# A helical minibinder against a leafhopper peptidoglycan-recognition protein

The surface covered by the binder was the exposed side of a target helix, together with neighbouring loops. Leucine, phenylalanine and glycine lay along this face, with charged and polar residues around them. The target was peptidoglycan-recognition protein 3-like isoform X1 from Macrosteles quadrilineatus, and the sequence used may represent a single domain of it.

Target sequence: MFRRNNVNEDTSEEFAIIPRFEWSGTKIELYETKDLPIRPATIVYAASTHTGPCFDPLFCEGTLRFLQHKHFSRFPTDIRFNFMIGGDGRVYEGRGWMTPPRLAAFAVADAMRSILIGFVGMYKEDQLPDEMCSAANKLIEYGKRNNYIEQNCLYKSITDFTDKVGTPNPAEAKFVF

The binder was a 65-residue design with three helices and an aspartate-rich tail.

Starting sequence: MAEELREEIEEQIEELSPSDRAFFEEVRSDIRSRSRQSLTRLYRLFKNLLEFLASDDDDDDDDDD

Predicted structure:
């Protein structure tokens, strides 16, 4: 059963985003940037985190804190994803809606108009578990309903969903929402 | 069994860089202060993270740059 922290009764779907403070520890501060992203975002990027999967709050919290630590060692200091989805089917807040993601060099030009969703684990496009797909669809639907994501947004996958390092494949996301 | 896992994991942590070691020390301290997590589950988490850290060192590429 998912926790209900910020549920709105408008749609009656039980959807909640786990706020950053619940997983990131006690003293993680974000630098505000003066460069606001373009919203609604016209691109949704999907990527694996390239860690082990997580299936409960302890492992998801630990894994997300580790990813933040790894990403924190490089400026700017924050986990690179706007939102992360665990194998537990929960959605975790990363950079949130109003901060651009940190995209790989081949996609950096898209950052200001993108939302990056990180899927905790290592997944190929056709291997994403149903629970995680469902969570992504609910997050995206929420984003479209609230004008954070464009209705006709483009979906793209970063190379970590398709094949090996090297030739990026940013043009298409193959998973179905 | 829990003690053997703990000893193995602590030995690996001791060999990490100061930054990575401090990360594991911080997570351990934070989780123990909450007192609701079993020590065995904590060290299973650490084992998973150490496995990723070792693999990621070989990949040593920064896609953001």
């Amino acid at each position: 059963m998912f926790r209900r922290n910020n549920v709105n009764e408008d749609t009656s779907e039980e959807f909640a985003i786990i706020p950053r403070f619940e997983w990131s520890g006690t003293k993680i501060e974000l630098y505000e940037t003066k460069d606001l992203p373009i919203r609604p975002a016209t691109i949704v990027y999907a990527a694996s985190t390239h860690t082990g999967p997580c299936f409960d709050p302890l492992f998801c919290e630990g894994t997300l804190r580790f990813l933040q630590h790894k990403h924190f060692s490089r400026f700017p200091t924050d986990i690179r994803f706007n939102f992360m989805i665990g194998g537990d089917g929960r959605v975790y807040e990363g950079r949130g809606w109003m901060t651009p993601p940190r995209l790989a060099a081949f996609a950096v030009a898209d950052a200001m108009r993108s939302i990056l969703i990180g899927f905790v684990g290592m997944y190929k496009e056709d291997q994403l578990p149903d629970e995680m797909c469902s969570a992504a669809n609910k997050l995206i639907e929420y984003g479209k309903r609230n004008n954070y994501i464009e209705q006709n947004c483009l979906y793209k996958s970063i190379t970590d969903f398709t094949d090996k390092v090297g030739t990026p494949n940013p043009a298409e996301a193959k998973f179905v929402f | 069994m829990a003690e053997e896992l703990r000893e193995e994991i602590e030995e690996q942590i001791e060999e990490l860089s100061p930054s990575d070691r401090a990360f594991f020390e911080e997570v351990r301290s934070d989780i123990r202060s909450r007192s609701r997590q079993s020590l065995t589950r904590l060290y299973r988490l650490f084992k998973n993270l150490l496995e990723f850290l070792a693999s990621d060192d070989d990949d040593d590429d920064d896609d953001d740059d």

Nothing was measured in the laboratory: both the structures and the effect of each mutation were computed predictions.

In the starting model, binder helices 2 and 3 lay against the target helix that carries L58, F59, G62, F66 and H69. Binder D30 and R34 formed salt bridges with target R65 and E61, respectively. Each trial introduced a mutation into the parent, meaning the best design up to that point, and was judged against it.

## Helix 3 and the loop before it

Trial 1 introduced L49Q in binder helix 3, where the leucine had rested against target F66. The variant was a far poorer predicted binder and was discarded. It could not be placed on the target with confidence, so its contacts could not be read. Glutamine is close to leucine in size but ends in a polar amide, which probably made an unsuitable partner for the phenyl ring.

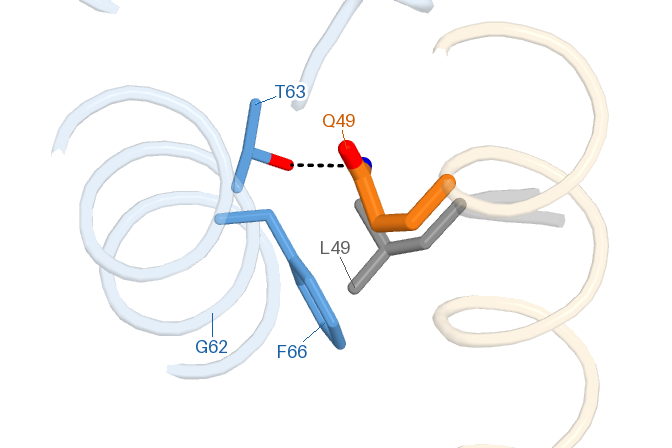
The L49Q site with target G62, T63 and F66, showing the old side chain in gray, the new one in orange and target residues in blue. Dashes in these pictures mark polar contacts in a single prediction; only those that persist from model to model count as bonds in the text.

Trial 2 tested Q37R in the loop between binder helices 2 and 3, replacing a glutamine that lay against target L58. Predicted binding was essentially unchanged, and the parent was retained. The arginine found no lasting partner, while binder D60, in the tail, picked up a salt bridge with target R80. The original contact with L58 seemed to be dispensable, although the new bridge could have offset its loss.

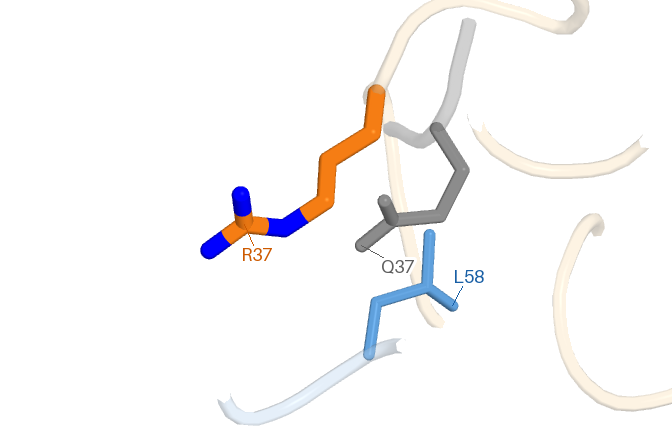
Q37R, shown with target L58.

In trial 3, Q37W exchanged the same glutamine, with its contact to target L58, for a large aromatic residue. This gave a poorer predicted binder, which was not kept. The tryptophan lay across target D56, L58 and F59, and the binder shifted. Binder F24 and V27 reached target F66 and binder L49 reached T63, but binder R41 lost its packing against target L58 and binder L45 left G62. Unlike the flexible arginine, the rigid ring may have settled on the surface at the expense of the fit of helix 3. Added contacts did not in themselves improve the design.

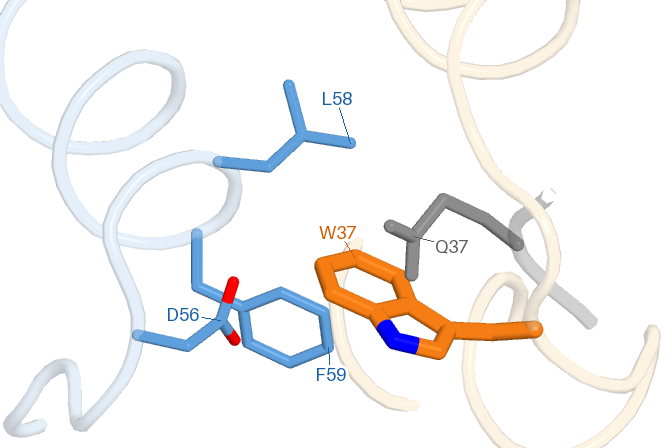
Q37W with target D56, L58 and F59, with the old binder superimposed on the new pose.

## The acidic tail and helices 2 and 3

Trial 4 lengthened the first aspartate of the binder's tail with D56E. That aspartate had only grazed target K70. The variant was neither a better nor a poorer predicted binder, so the parent stood. The glutamate made no persistent contact, and binder D60 formed a salt bridge with target R74. The mutation preserved the charge at a position that was hardly engaged, which may explain its lack of effect.

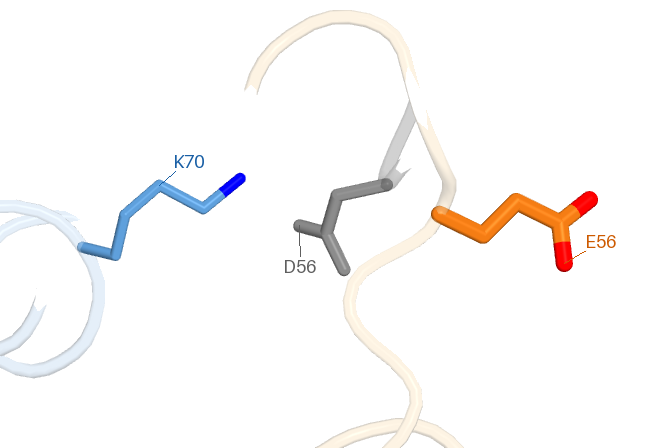
Binder mutation D56E, shown with target K70.

Trial 5 made the same substitution farther along the tail, D62E, at a residue that had formed a salt bridge with target R74. The prediction remained comparable to that for the parent, and the mutation was dropped. The glutamate ended up in a different region, brushing target T162, D163, V165 and T167. That the bridge could vanish without a clear penalty suggested a mobile tail with no single preferred resting place.

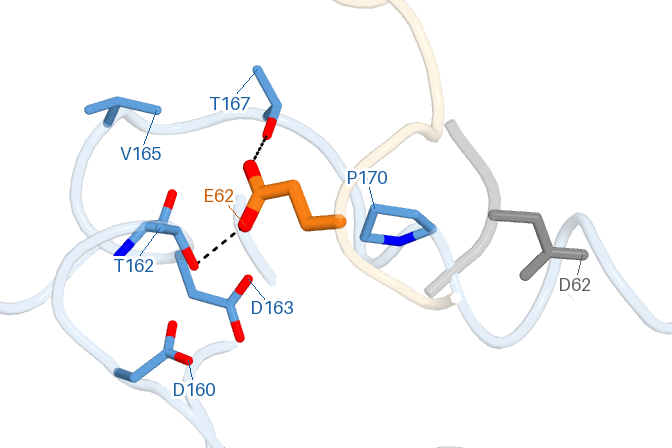
D62E with target D160, T162, D163, V165, T167 and P170, with the old binder overlaid on the new pose.

Trial 6 placed F23H in binder helix 2, where the phenylalanine had been seated against target R65, F66 and H69. A much poorer predicted binder resulted, and it was rejected. No reliable arrangement of the complex emerged. Histidine retains a flat ring, but one that is smaller and considerably more polar. The site therefore appeared to need the broad nonpolar face of phenylalanine, which can lie against both aromatic neighbours and the hydrocarbon portion of an arginine.

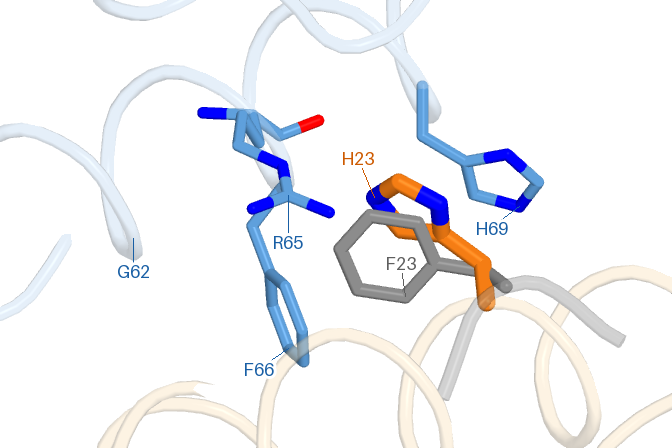
F23H, shown with target G62, R65, F66 and H69.

In trial 7, R44H shortened a side chain of binder helix 3 that had leaned on target F59. Predicted binding stayed at about the same level, and the parent was kept. The histidine made only slight contact with F59. Both the arginine's packing and its full positive charge thus seemed to be of little importance here.

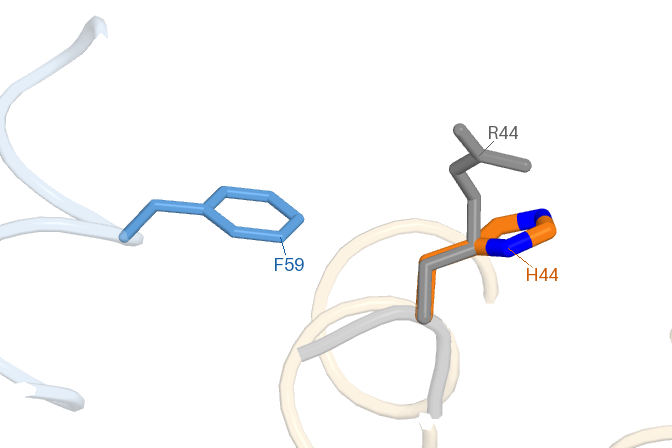
R44H, shown with target F59.

Trial 8 returned to the tail with D62Q, removing the charge of the aspartate that paired with target R74. The variant was an equivalent predicted binder and was not adopted. The glutamine had just a glancing contact with target A105. Together with D62E, this indicated that position 62 needed neither that particular salt bridge nor a negative charge.

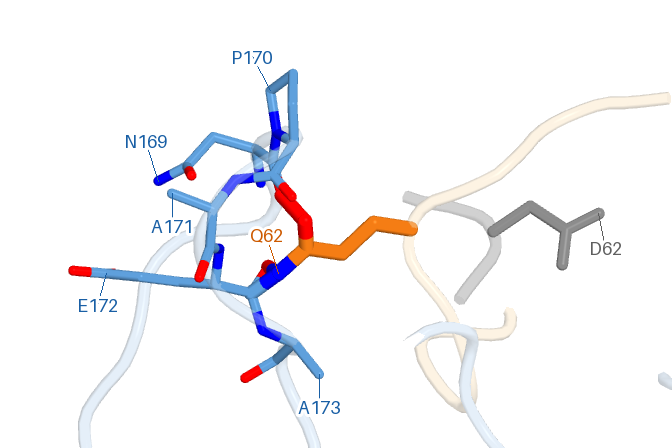
D62Q with target N169, P170, A171, E172 and A173, with the old binder superimposed on the new pose.

Trial 9 removed the adjacent side chain altogether through D63G. The aspartate had been in loose contact with target R80, L103, A104 and A105. There was no appreciable change in predicted binding, and the parent remained in place. The pose moved, leaving the glycine at the edge of target R74 and binder D60 in a salt bridge with target R102. With so many aspartates in a row, one could plausibly stand in for another near the target's arginines.

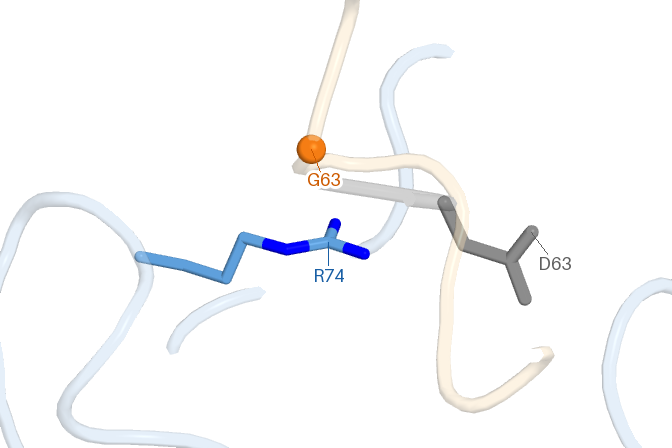
D63G with target R74, with the old binder overlaid on the new pose.

Trial 10 examined R44K, which kept the positive charge of the binder arginine lying against target F59. As a predicted binder, the variant was on a par with the parent, and it was set aside. Like histidine before it, lysine merely skimmed F59. The tolerance of both replacements suggested that position 44 contributed little to holding the complex together.

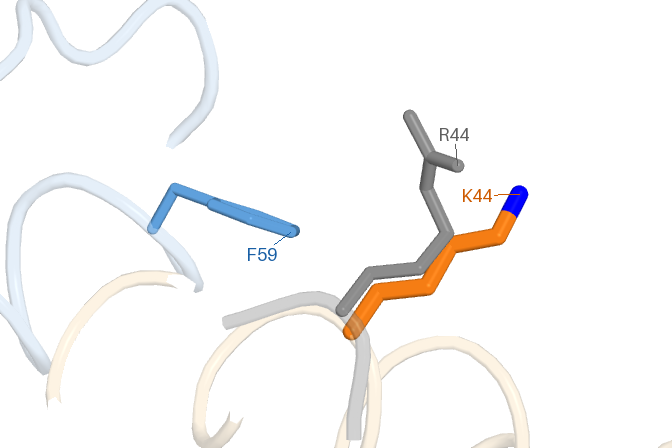
R44K, shown with target F59.

In trial 11, D60E extended a tail residue that had no consistent partner in the parent. The effect on predicted binding was negligible, and the mutation was not carried forward. The glutamate came into light contact with target K70 and H71. Its extra methylene group was evidently not enough to anchor the tail.

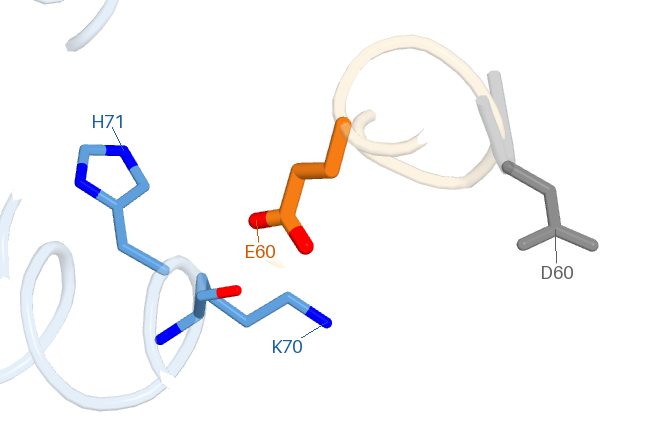
D60E with target K70 and H71, with the old binder superimposed on the new pose.

## The surface around target G62

Trial 12 introduced L45W in binder helix 3, at a leucine that had covered target L58, F59 and G62. The variant was a better predicted binder and became the parent. Tryptophan kept the contacts with F59 and G62, gave up L58 and added a hydrogen bond to target T63. The binder also shifted: its F24 and V27 met target F66 and its R34 met L58, while its R41 lost both the salt bridge with target D56 and the contact with L58.

Because glycine has no side chain, target G62 leaves a shallow depression on the helix. The indole probably suited this spot by combining a broad nonpolar surface with a hydrogen-bond donor. The new contacts with F66 were unlikely to be the whole explanation, since they had also appeared with Q37W.

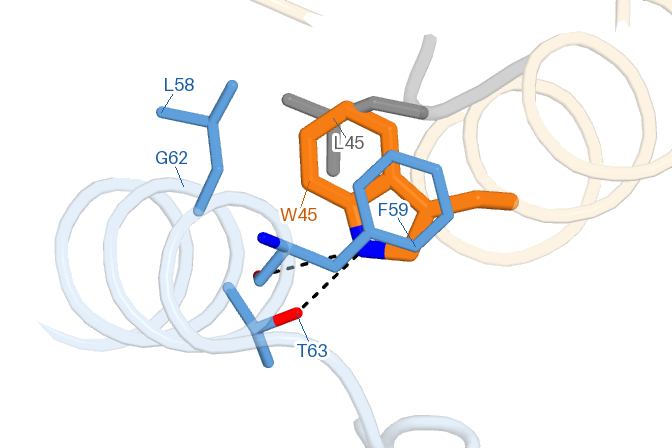
L45W, shown with target L58, F59, G62 and T63.

Trial 13 added V27L to the W45 parent, enlarging a valine in binder helix 2 that now sat against target F66. This produced a better predicted binder, which took over as the parent with both mutations. The leucine lay on target G62 and R65 instead of F66. As the pose adjusted, binder N48 gained a hydrogen bond to the backbone of target G52. Binder I31 parted from target L58 and binder F52 from L67, and the backbone of binder S55 lost a hydrogen bond to target K70.

The longer side chain may have filled the space over G62 from helix 2, complementing W45 on helix 3. Leucine also favors helical structure more than valine does, which could have contributed.

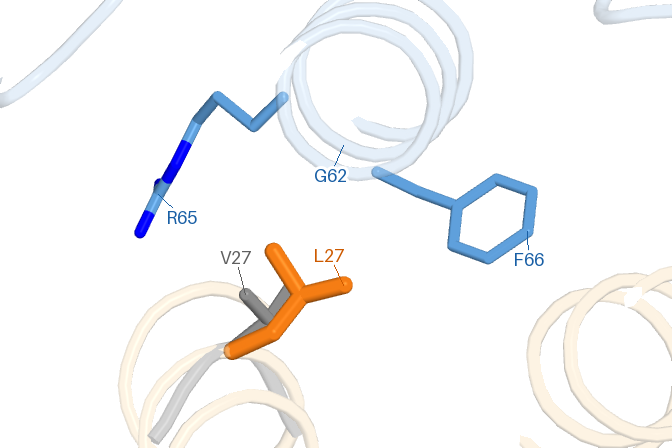
V27L, shown with target G62, R65 and F66.

Trial 14 applied L49Q to this parent, in which the binder leucine contacted target T63 as well as F66. The variant was a far poorer predicted binder and was abandoned. This time the contacts could be read: glutamine stayed against F66 but lost T63. Binder L27 and W45 came to touch F66, binder I31 moved from target F59 and G62 to L58, and binder Q37 lost a hydrogen bond to target D56. The large penalty in both backgrounds suggested that position 49 needed a nonpolar side chain, probably because an amide there would give up water without finding adequate hydrogen-bond partners.

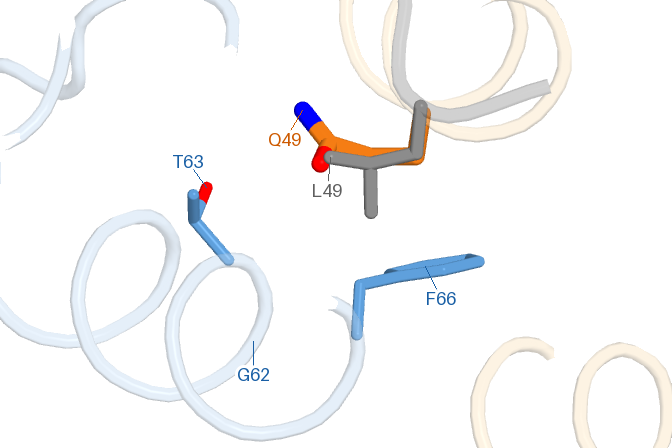
L49Q in the design carrying L27 and W45, shown with target G62, T63 and F66.

Trial 15 restored the original leucine with W45L while retaining L27. In the parent, the tryptophan lay over target F59 and G62 and was hydrogen-bonded to T63 and the F59 backbone. The reversion made a poorer predicted binder, so W45 stayed. Leucine again covered target L58, F59 and G62, but formed no hydrogen bonds. The pose changed, with binder F24 leaving target F66 and binder I31 exchanging F59 and G62 for L58, among other adjustments. Tryptophan was thus preferred with either valine or leucine at position 27, although the contributions of its size and its hydrogen bonding could not be separated.

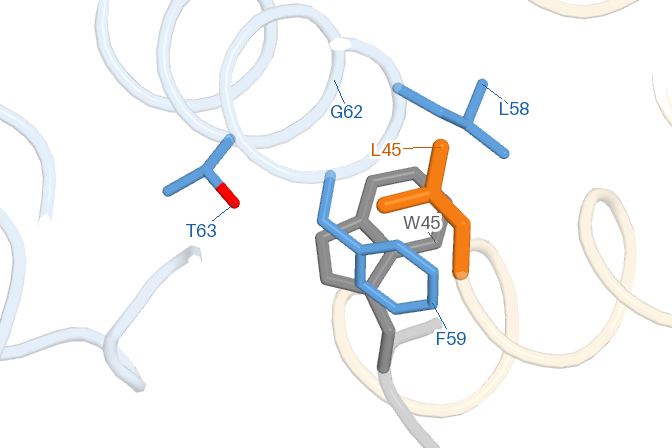
W45L, shown with target L58, F59, G62 and T63.

## Helix 1 and the starts of helices 2 and 3

Trial 16 tested E15Y in binder helix 1, where the glutamate had no regular contact with the target. The variant was a comparable predicted binder, and the parent was left as it was. Tyrosine also failed to engage the target. A salt bridge appeared between binder D61 and target R80, probably another rearrangement of the tail. An aromatic ring seemed to offer nothing where it had no surface within reach.

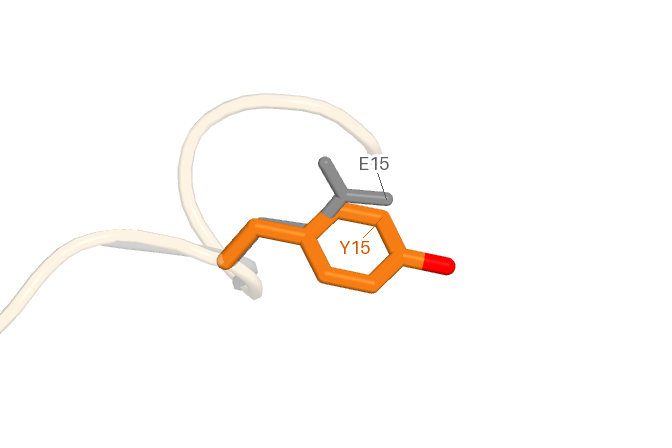
E15Y, with no target residue near enough to be drawn.

In trial 17, L42I changed the branching of a side chain in binder helix 3 that rested on target F59. Predicted binding was much the same, and leucine was retained. Isoleucine preserved the contact, binder R41 also reached F59, and binder I31 lost touch with target G62. The two isomers appeared to serve about equally well as nonpolar cover for the ring.

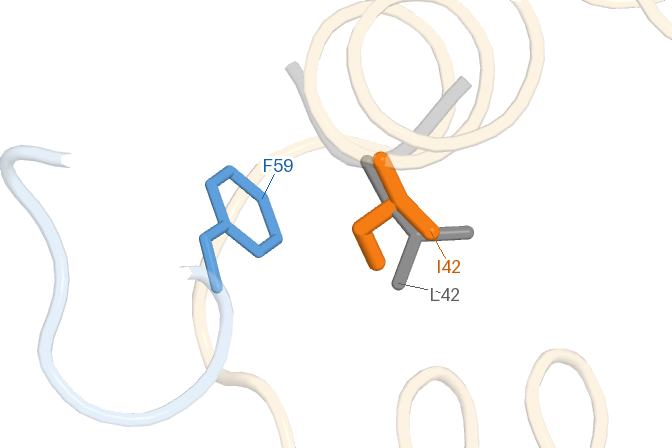
L42I, shown with target F59.

Trial 18 introduced S19D near the start of binder helix 2, where the serine had made marginal contact with target H69. The variant was no better or poorer as a predicted binder and was not taken up. Aspartate was just as loosely associated with H69, so the added charge apparently found no useful partner.

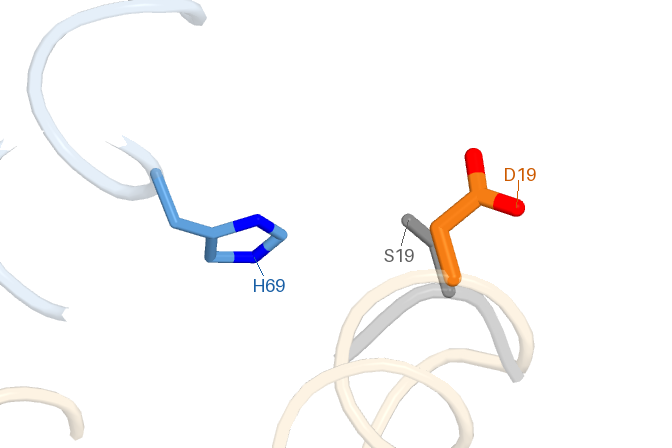
S19D, shown with target H69.

## What the target wants from a binder

The best design carried V27L+L45W. It was a far better predicted binder than the starting design, and its interface was modelled with confidence.

Final sequence: MAEELREEIEEQIEELSPSDRAFFEELRSDIRSRSRQSLTRLYRWFKNLLEFLASDDDDDDDDDD

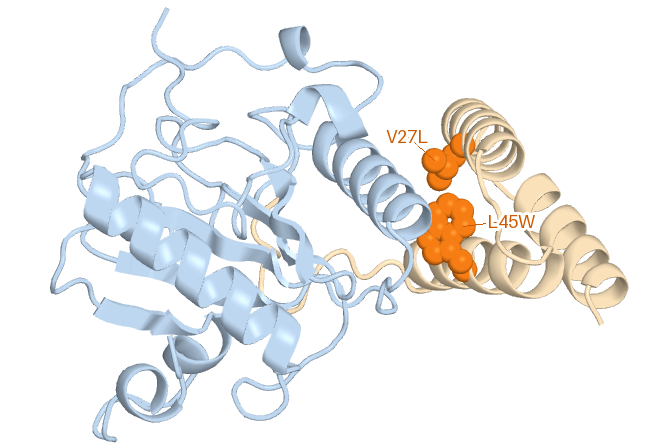
The final complex, with the target in pale blue, the binder in pale orange and the side chains that differ from the start as orange spheres.

The predictions favored continuous nonpolar cover along the target helix from F59 through G62 to F66. Around F66, they favored phenylalanine at binder position 23 and leucine at 49. Over G62, they favored leucine at 27 and tryptophan at 45, whose ring could also hydrogen-bond to T63 or the F59 backbone. Either leucine or isoleucine served at position 42, against target F59.

Binder F24, I31, F52 and L53 extended this nonpolar surface. Around it, binder D30 and R34 paired with target R65 and E61, while binder D20, Q37 and N48 formed hydrogen bonds to target H69, D56 and the G52 backbone, respectively. Apart from Q37, these residues were never mutated, so their importance was inferred from the model alone.

The predictions argued most strongly against polar replacements at binder positions 23 and 49, and also against tryptophan at 37 or a return to leucine at 45. The mutations tried at 15, 19 and 44 and in the acidic tail made little difference. Overall, the predictions rewarded side chains that fitted the nonpolar face of the target helix, while salt bridges from the tail came and went with little effect.